Engineer: The target is a bacterial lipoyl-binding domain-containing protein, or one domain of it: MGRVALEGAALSLRAPMPGLVLRVLVAEGEQVHPGRPLVVIEAMKMENELRAAGAGLVRRVLVAPGDAVEKGALLVELGPGAR

The starting antibody Fv, with heavy (H:) and light (L:) chains each numbered sequentially, is: VH: QVQLVQSGAEVKKPGSSVKVSCKASGGSLTYYNVGWVRQAPGQGLEWVGSVFLITGTANYARKFQGRVTITADKSSNIAYMELTSLRFEDTAVYYCARIGGFNPYTGEVTARHALDVWGQGTTVTVSS VL: QSALTQPPSASGSPGQSVTISCTGTYNDIGYNDYVSWYQQHAGKVPKLMIFEVSKRPSGVPDRFSGSKSGNTASLTVSGLQAEDEADYYCSSRVGSTTIYVFGGGTKLTVL

Here is the predicted structure of the unmutated complex.
Amino acid sequence: MGRVALEGAALSLRAPMPGLVLRVLVAEGEQVHPGRPLVVIEAMKMENELRAAGAGLVRRVLVAPGDAVEKGALLVELGPGAR
Amino acid sequence: QVQLVQSGAEVKKPGSSVKVSCKASGGSLTYYNVGWVRQAPGQGLEWVGSVFLITGTANYARKFQGRVTITADKSSNIAYMELTSLRFEDTAVYYCARIGGFNPYTGEVTARHALDVWGQGTTVTVSS
Amino acid sequence: QSALTQPPSASGSPGQSVTISCTGTYNDIGYNDYVSWYQQHAGKVPKLMIFEVSKRPSGVPDRFSGSKSGNTASLTVSGLQAEDEADYYCSSRVGSTTIYVFGGGTKLTVL
Repeated sequence: MGRVALEGAALSLRAPMPGLVLRVLVAEGEQVHPGRPLVVIEAMKMENELRAAGAGLVRRVLVAPGDAVEKGALLVELGPGAR
Repeated sequence: QVQLVQSGAEVKKPGSSVKVSCKASGGSLTYYNVGWVRQAPGQGLEWVGSVFLITGTANYARKFQGRVTITADKSSNIAYMELTSLRFEDTAVYYCARIGGFNPYTGEVTARHALDVWGQGTTVTVSS
Repeated sequence: QSALTQPPSASGSPGQSVTISCTGTYNDIGYNDYVSWYQQHAGKVPKLMIFEVSKRPSGVPDRFSGSKSGNTASLTVSGLQAEDEADYYCSSRVGSTTIYVFGGGTKLTVL
């Protein structure tokens, strides 16, 4: 429970490739677990569901539907969870 | 190169509705949000809302929630804004504008997170 | 009532520099870097001058520059020319939304 919260800050979601944000599936203040879908991007004419790699608290959501992102762009900032 | 052309001026009575169109030429709006901004006589710019053409998802400024509907027809490359229950203070020029971004299919880069292409404006006058 | 605060007017002589401020909340300006500035001559449509705090679109001269510190964004117009006389509006995207807010506008006079 508590140890997972410290990992959240290191596991912020960044775009693995350039794409167009279609949907955002999480909001600021939500607690997420590993595998939770966070953002859907369209890349190479395919929808790519980008998931949390670890647990954490959503501190900021830096993207919205219609945003174009480049590889490495910060999409969702995760921090230590509050419980 | 993209141009946005809006429908013509309108005179409306209080309590009625208006629907303004915004047609793009010289490029597709499909991969973009289209925003709507109004400006009352002698006043500043005021955000109304936007629509993302791929999903049809719209968002509205709180002031207009419940009175505005923003839609799009991506096959015709047209966005619409409808404002209902018109009041005298709704008298304004209504602009559509493209929110710039990055087209991942063409590699085109435009001014991100900003209104980079504007329509000519549509004057809506609410008068008895 | 605008969400972002700008001075209502500013002025300078040709060749001088003028800075226009734009202040909001953390959620309005500090949350992200999606601040933009628009120039509007009397009777004309607005024109984008600055996006993403400090970037210039193609065709905008480099005497227009932008910056941000905390919850305040700034537009600096250096080497003032008569054609710079216009209204200037800041705008920012609010938080994680697609909602934008505008400043009340600044009338720039070139003396």

Analyst: Every structure and binding effect here comes from computation, not measurement.

Engineer: Could L:R93I, in CDR-L3, give the binder a tighter hold on the target?

Analyst: No, the predicted hold is looser. L:R93 forms a salt bridge with the target's D67, which isoleucine cannot do, and the variant has no reliable pose. That charge pair probably helps anchor the binder.

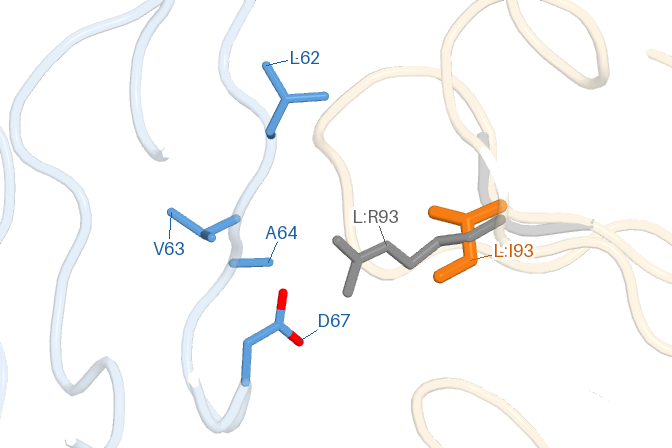
L:R93I overlaid on the earlier pose near target L62, V63, A64 and D67, with the old side chain gray, the new orange and the target blue. These views use one predicted model apiece and draw its polar contacts as dashes; the text goes by what most predictions agree on, which may be fewer bonds.

Engineer: Would the CDR-L1 variant L:Y26H be preferred over the running best?

Analyst: No, neither is predicted to bind better. The tyrosine only grazes target R60, and histidine finds no lasting partner. L:Y31 loses R60 and H:R112 loses its salt bridge with target E70, apparently at little cost. The starting design stays.

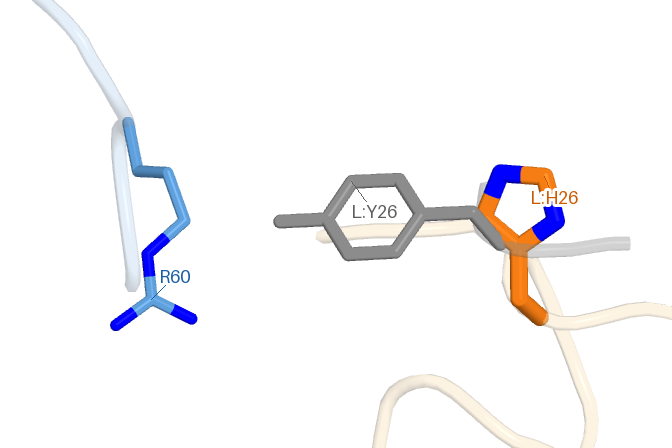
L:Y26H beside target R60.

Engineer: Describe how H:F102R, in CDR-H3, binds compared with the running best.

Analyst: It is predicted to bind more tightly, and becomes the running best. Arginine rests against target A68, as phenylalanine does, and takes over the E70 salt bridge from H:R112. H:T55 gains target L22 and H:H113 hydrogen-bonds to D67, while H:P104 leaves L20 and L:Y31 loses its bond to R60. A long, positive side chain seems to suit this acidic stretch.

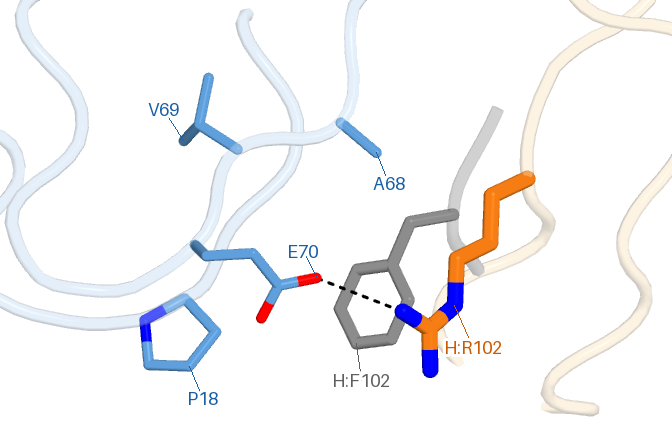
H:F102R with target P18, A68, V69 and E70.

Engineer: True or false: H:F52S in CDR-H2, together with L:R93P, would cost the binder some binding.

Analyst: True, and the predicted loss is large. H:F52 covers target L20, L22, P65 and G66, a nonpolar patch that serine is too small to fill. Proline at L:93 cannot pair with D67. No dependable pose emerges, and either swap could be responsible, so both are dropped.

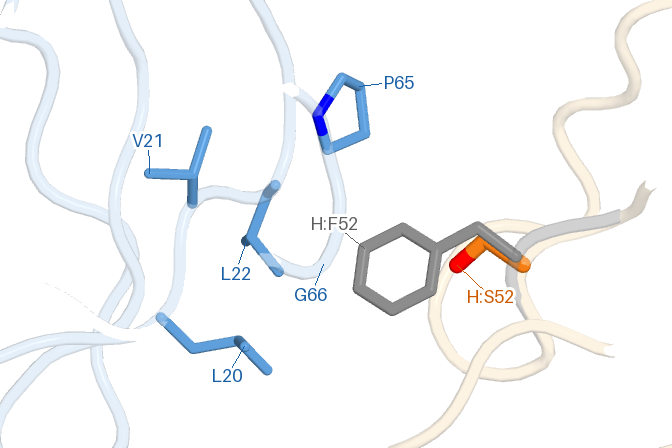
H:F52S overlaid on the earlier pose, with target L20, V21, L22, P65 and G66.

Engineer: Does L:Y31R, in CDR-L1, weaken or strengthen the association?

Analyst: It strengthens the predicted association and is carried forward. In the running best, the tyrosine lies against target E28 and hydrogen-bonds to both it and the V61 backbone. Arginine keeps the backbone bond and makes a salt bridge with E28, which appears to outweigh the like charge of nearby target R60.

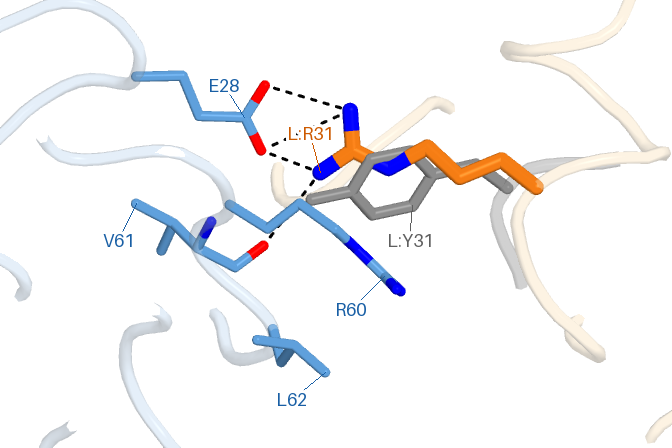
L:Y31R among target E28, R60, V61 and L62.

Engineer: Could H:I54H in CDR-H2, with L:Y34K in CDR-L1, tighten the hold?

Analyst: Yes, the modelled hold is tighter, and both swaps join the running best. H:54 trades nonpolar contact with target L22 for a hydrogen bond and close fit with E42, which H:Y105 stops leaning on. At L:34, tyrosine merely brushes target L62 and lysine has no stable contact. The histidine is the more visible explanation, but neither swap is tested alone.

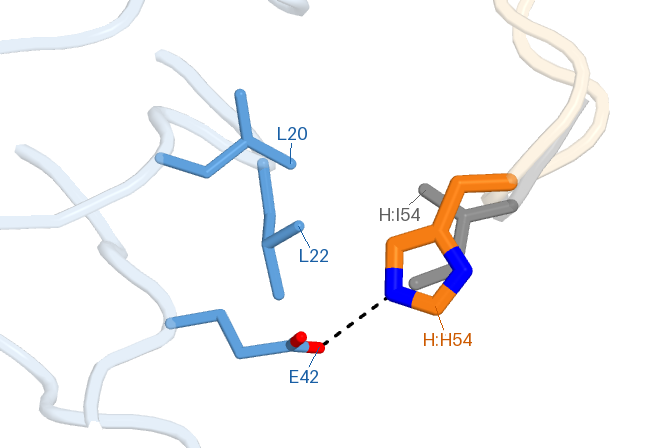
H:I54H with target L20, L22 and E42.

Engineer: Would H:F52E be preferred over the running best?

Analyst: No, the running best is predicted to bind far better. Glutamate replaces the ring covering target L20, L22, P65 and G66, and no trustworthy pose remains. This lone swap shows that the position matters in itself, probably because a charged group is a poor substitute on a nonpolar surface.

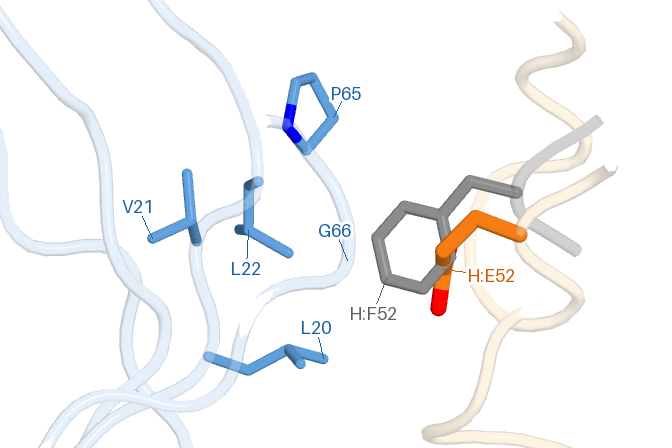
H:F52E with target L20, V21, L22, P65 and G66.

Engineer: How does H:N33Y, in CDR-H1, bind compared with the running best?

Analyst: Far more weakly, by the prediction. Like asparagine, tyrosine hydrogen-bonds to the backbone of target P65, and it also presses against that residue. But H:F52 loses L22 and P65, and H:T55 loses L22. The bulky ring seems to crowd its neighbours off the patch.

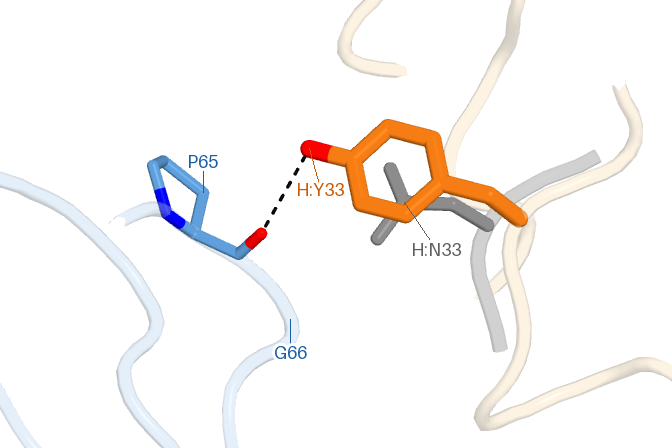
H:N33Y beside target P65 and G66.

Engineer: True or false: H:H54R with L:R93K would cost some binding.

Analyst: True, predicted binding is lost. Arginine replaces histidine's hydrogen bond and close fit at target E42 with a salt bridge, and lysine preserves the bridge to D67. H:Y105 settles back against E42 but loses its bond to the target's K45 backbone. These contacts don't clearly explain the loss or assign it to either swap, and neither is kept.

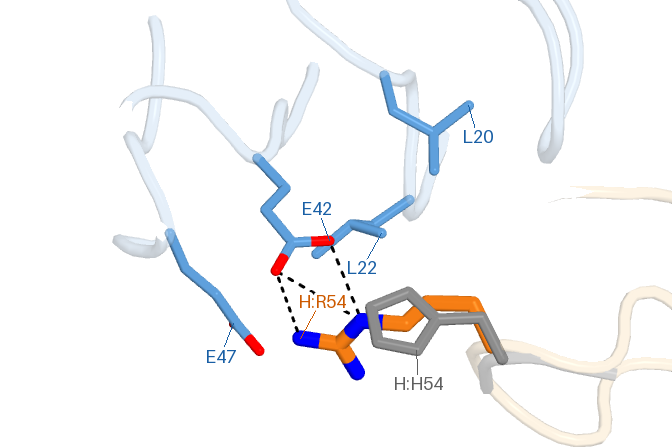
H:H54R with target L20, L22, E42 and E47.

Engineer: Does H:R102K weaken or strengthen the association?

Analyst: Neither, as modelled. Both side chains lie against target A68. Lysine also bridges to E70, which arginine no longer does in the running best, so that bridge seems to add little. Either long, positive residue serves, and arginine stays.

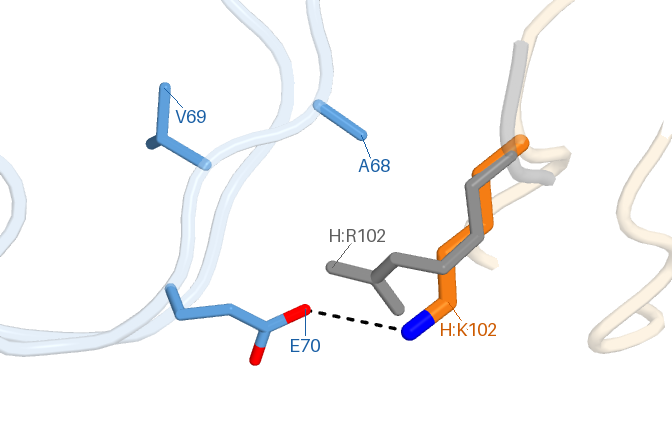
H:R102K with target A68, V69 and E70.

Engineer: Could H:N33L give a tighter hold?

Analyst: No, the expected hold stays similar. Leucine gives up the hydrogen bond to the target's P65 backbone and only skims P65 and G66. The bond thus looks dispensable when the replacement is neutral and of similar size. Asparagine stays.

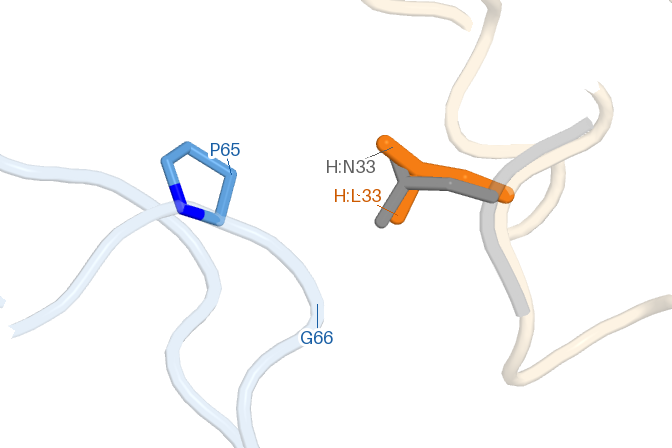
H:N33L near target P65 and G66.

Engineer: Would a variant with H:H54P and H:R102Y be preferred?

Analyst: No, the running best is predicted to bind better. Proline gives up the hydrogen bond and fit at target E42 and hardly reaches L22. Tyrosine keeps the A68 contact but has no positive charge, and H:Y105 loses its bond to the K45 backbone. Either swap could account for the decline.

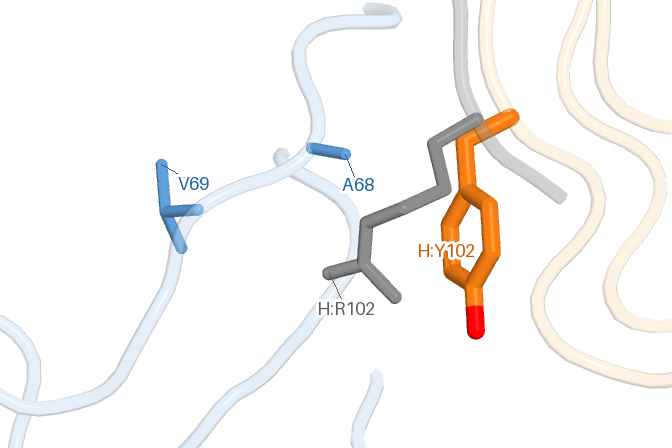
H:R102Y with target A68 and V69.

Engineer: Describe how H:N33P binds compared with the running best.

Analyst: It is predicted to bind more weakly. Proline loses the bond to the target's P65 backbone and makes only glancing contact with P65 and G66. Leucine does the same without penalty, so contacts don't explain the difference. Proline may strain the binder's backbone.

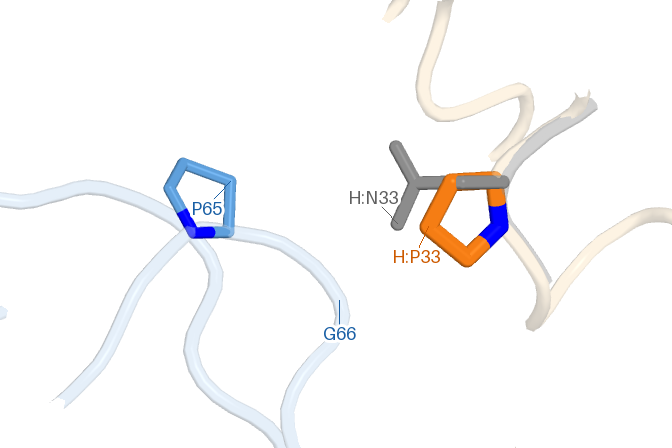
H:N33P alongside target P65 and G66.

Engineer: True or false: H:Y31K, in CDR-H1, would cost some binding.

Analyst: True, computed binding falls. Lysine keeps tyrosine's contact with target L20 and adds a salt bridge to E42, while H:H54 gains L22 and H:Y105 gains E42. Those additions leave the loss unexplained, though a broad ring may cover L20 better than a flexible chain does.

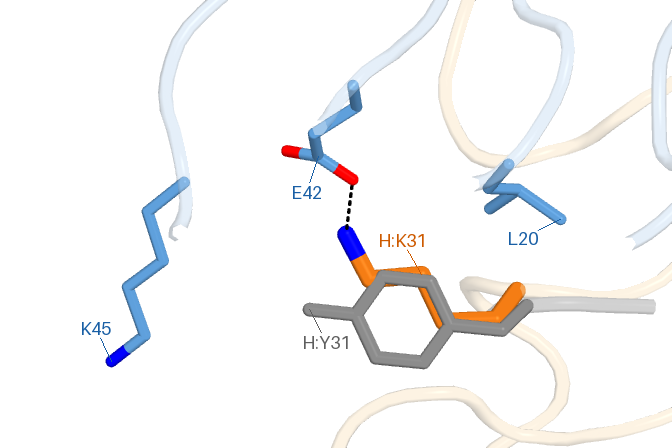
H:Y31K with target L20, E42 and K45.

Engineer: Does H:N33D weaken or strengthen the association?

Analyst: It greatly weakens the predicted association. Aspartate loses the bond to the target's P65 backbone and scarcely meets P65 and G66, while H:F52 slips off L22. Since leucine is tolerated, the likely problem is negative charge beside a backbone carbonyl and a nonpolar patch.

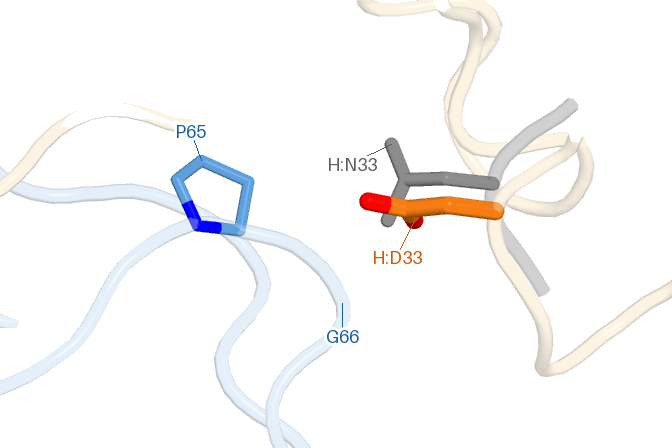
H:N33D next to target P65 and G66.

Engineer: Which design comes out best overall?

Analyst: The one carrying H:F102R, L:Y31R, H:I54H and L:Y34K. It has a confidently modelled interface and is predicted to bind far better than the start.

Its sequence is: VH: QVQLVQSGAEVKKPGSSVKVSCKASGGSLTYYNVGWVRQAPGQGLEWVGSVFLHTGTANYARKFQGRVTITADKSSNIAYMELTSLRFEDTAVYYCARIGGRNPYTGEVTARHALDVWGQGTTVTVSS VL: QSALTQPPSASGSPGQSVTISCTGTYNDIGRNDKVSWYQQHAGKVPKLMIFEVSKRPSGVPDRFSGSKSGNTASLTVSGLQAEDEADYYCSSRVGSTTIYVFGGGTKLTVL

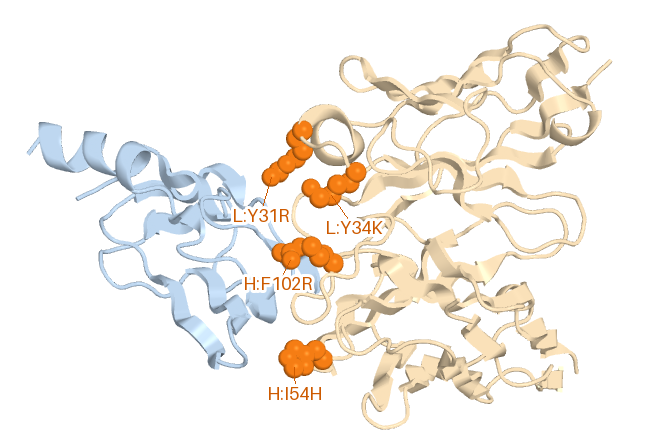
The final complex, with the target pale blue, the binder pale orange and the side chains changed from the start as orange spheres.

Engineer: What does this target want from a binder?

Analyst: The predictions favor nonpolar cover for target L20, L22, P65 and G66, centred on phenylalanine at H:52 and supported by H:Y31, H:T55 and H:P104. Beside it, H:33 suits a neutral, medium-sized asparagine or leucine.

Around that patch, they favor arginine at L:93 for target D67, arginine at L:31 for E28, and arginine or lysine at H:102 against A68. Target E42 takes hydrogen bonds from H:Y105 and H:H54, though the histidine's benefit is seen only alongside L:Y34K.

They disfavor replacing the H:52 ring with an acid, removing the charge at L:93, and putting tyrosine, proline or aspartate at H:33. An added salt bridge is not enough in itself: both variants that form one with E42 are predicted to bind more weakly.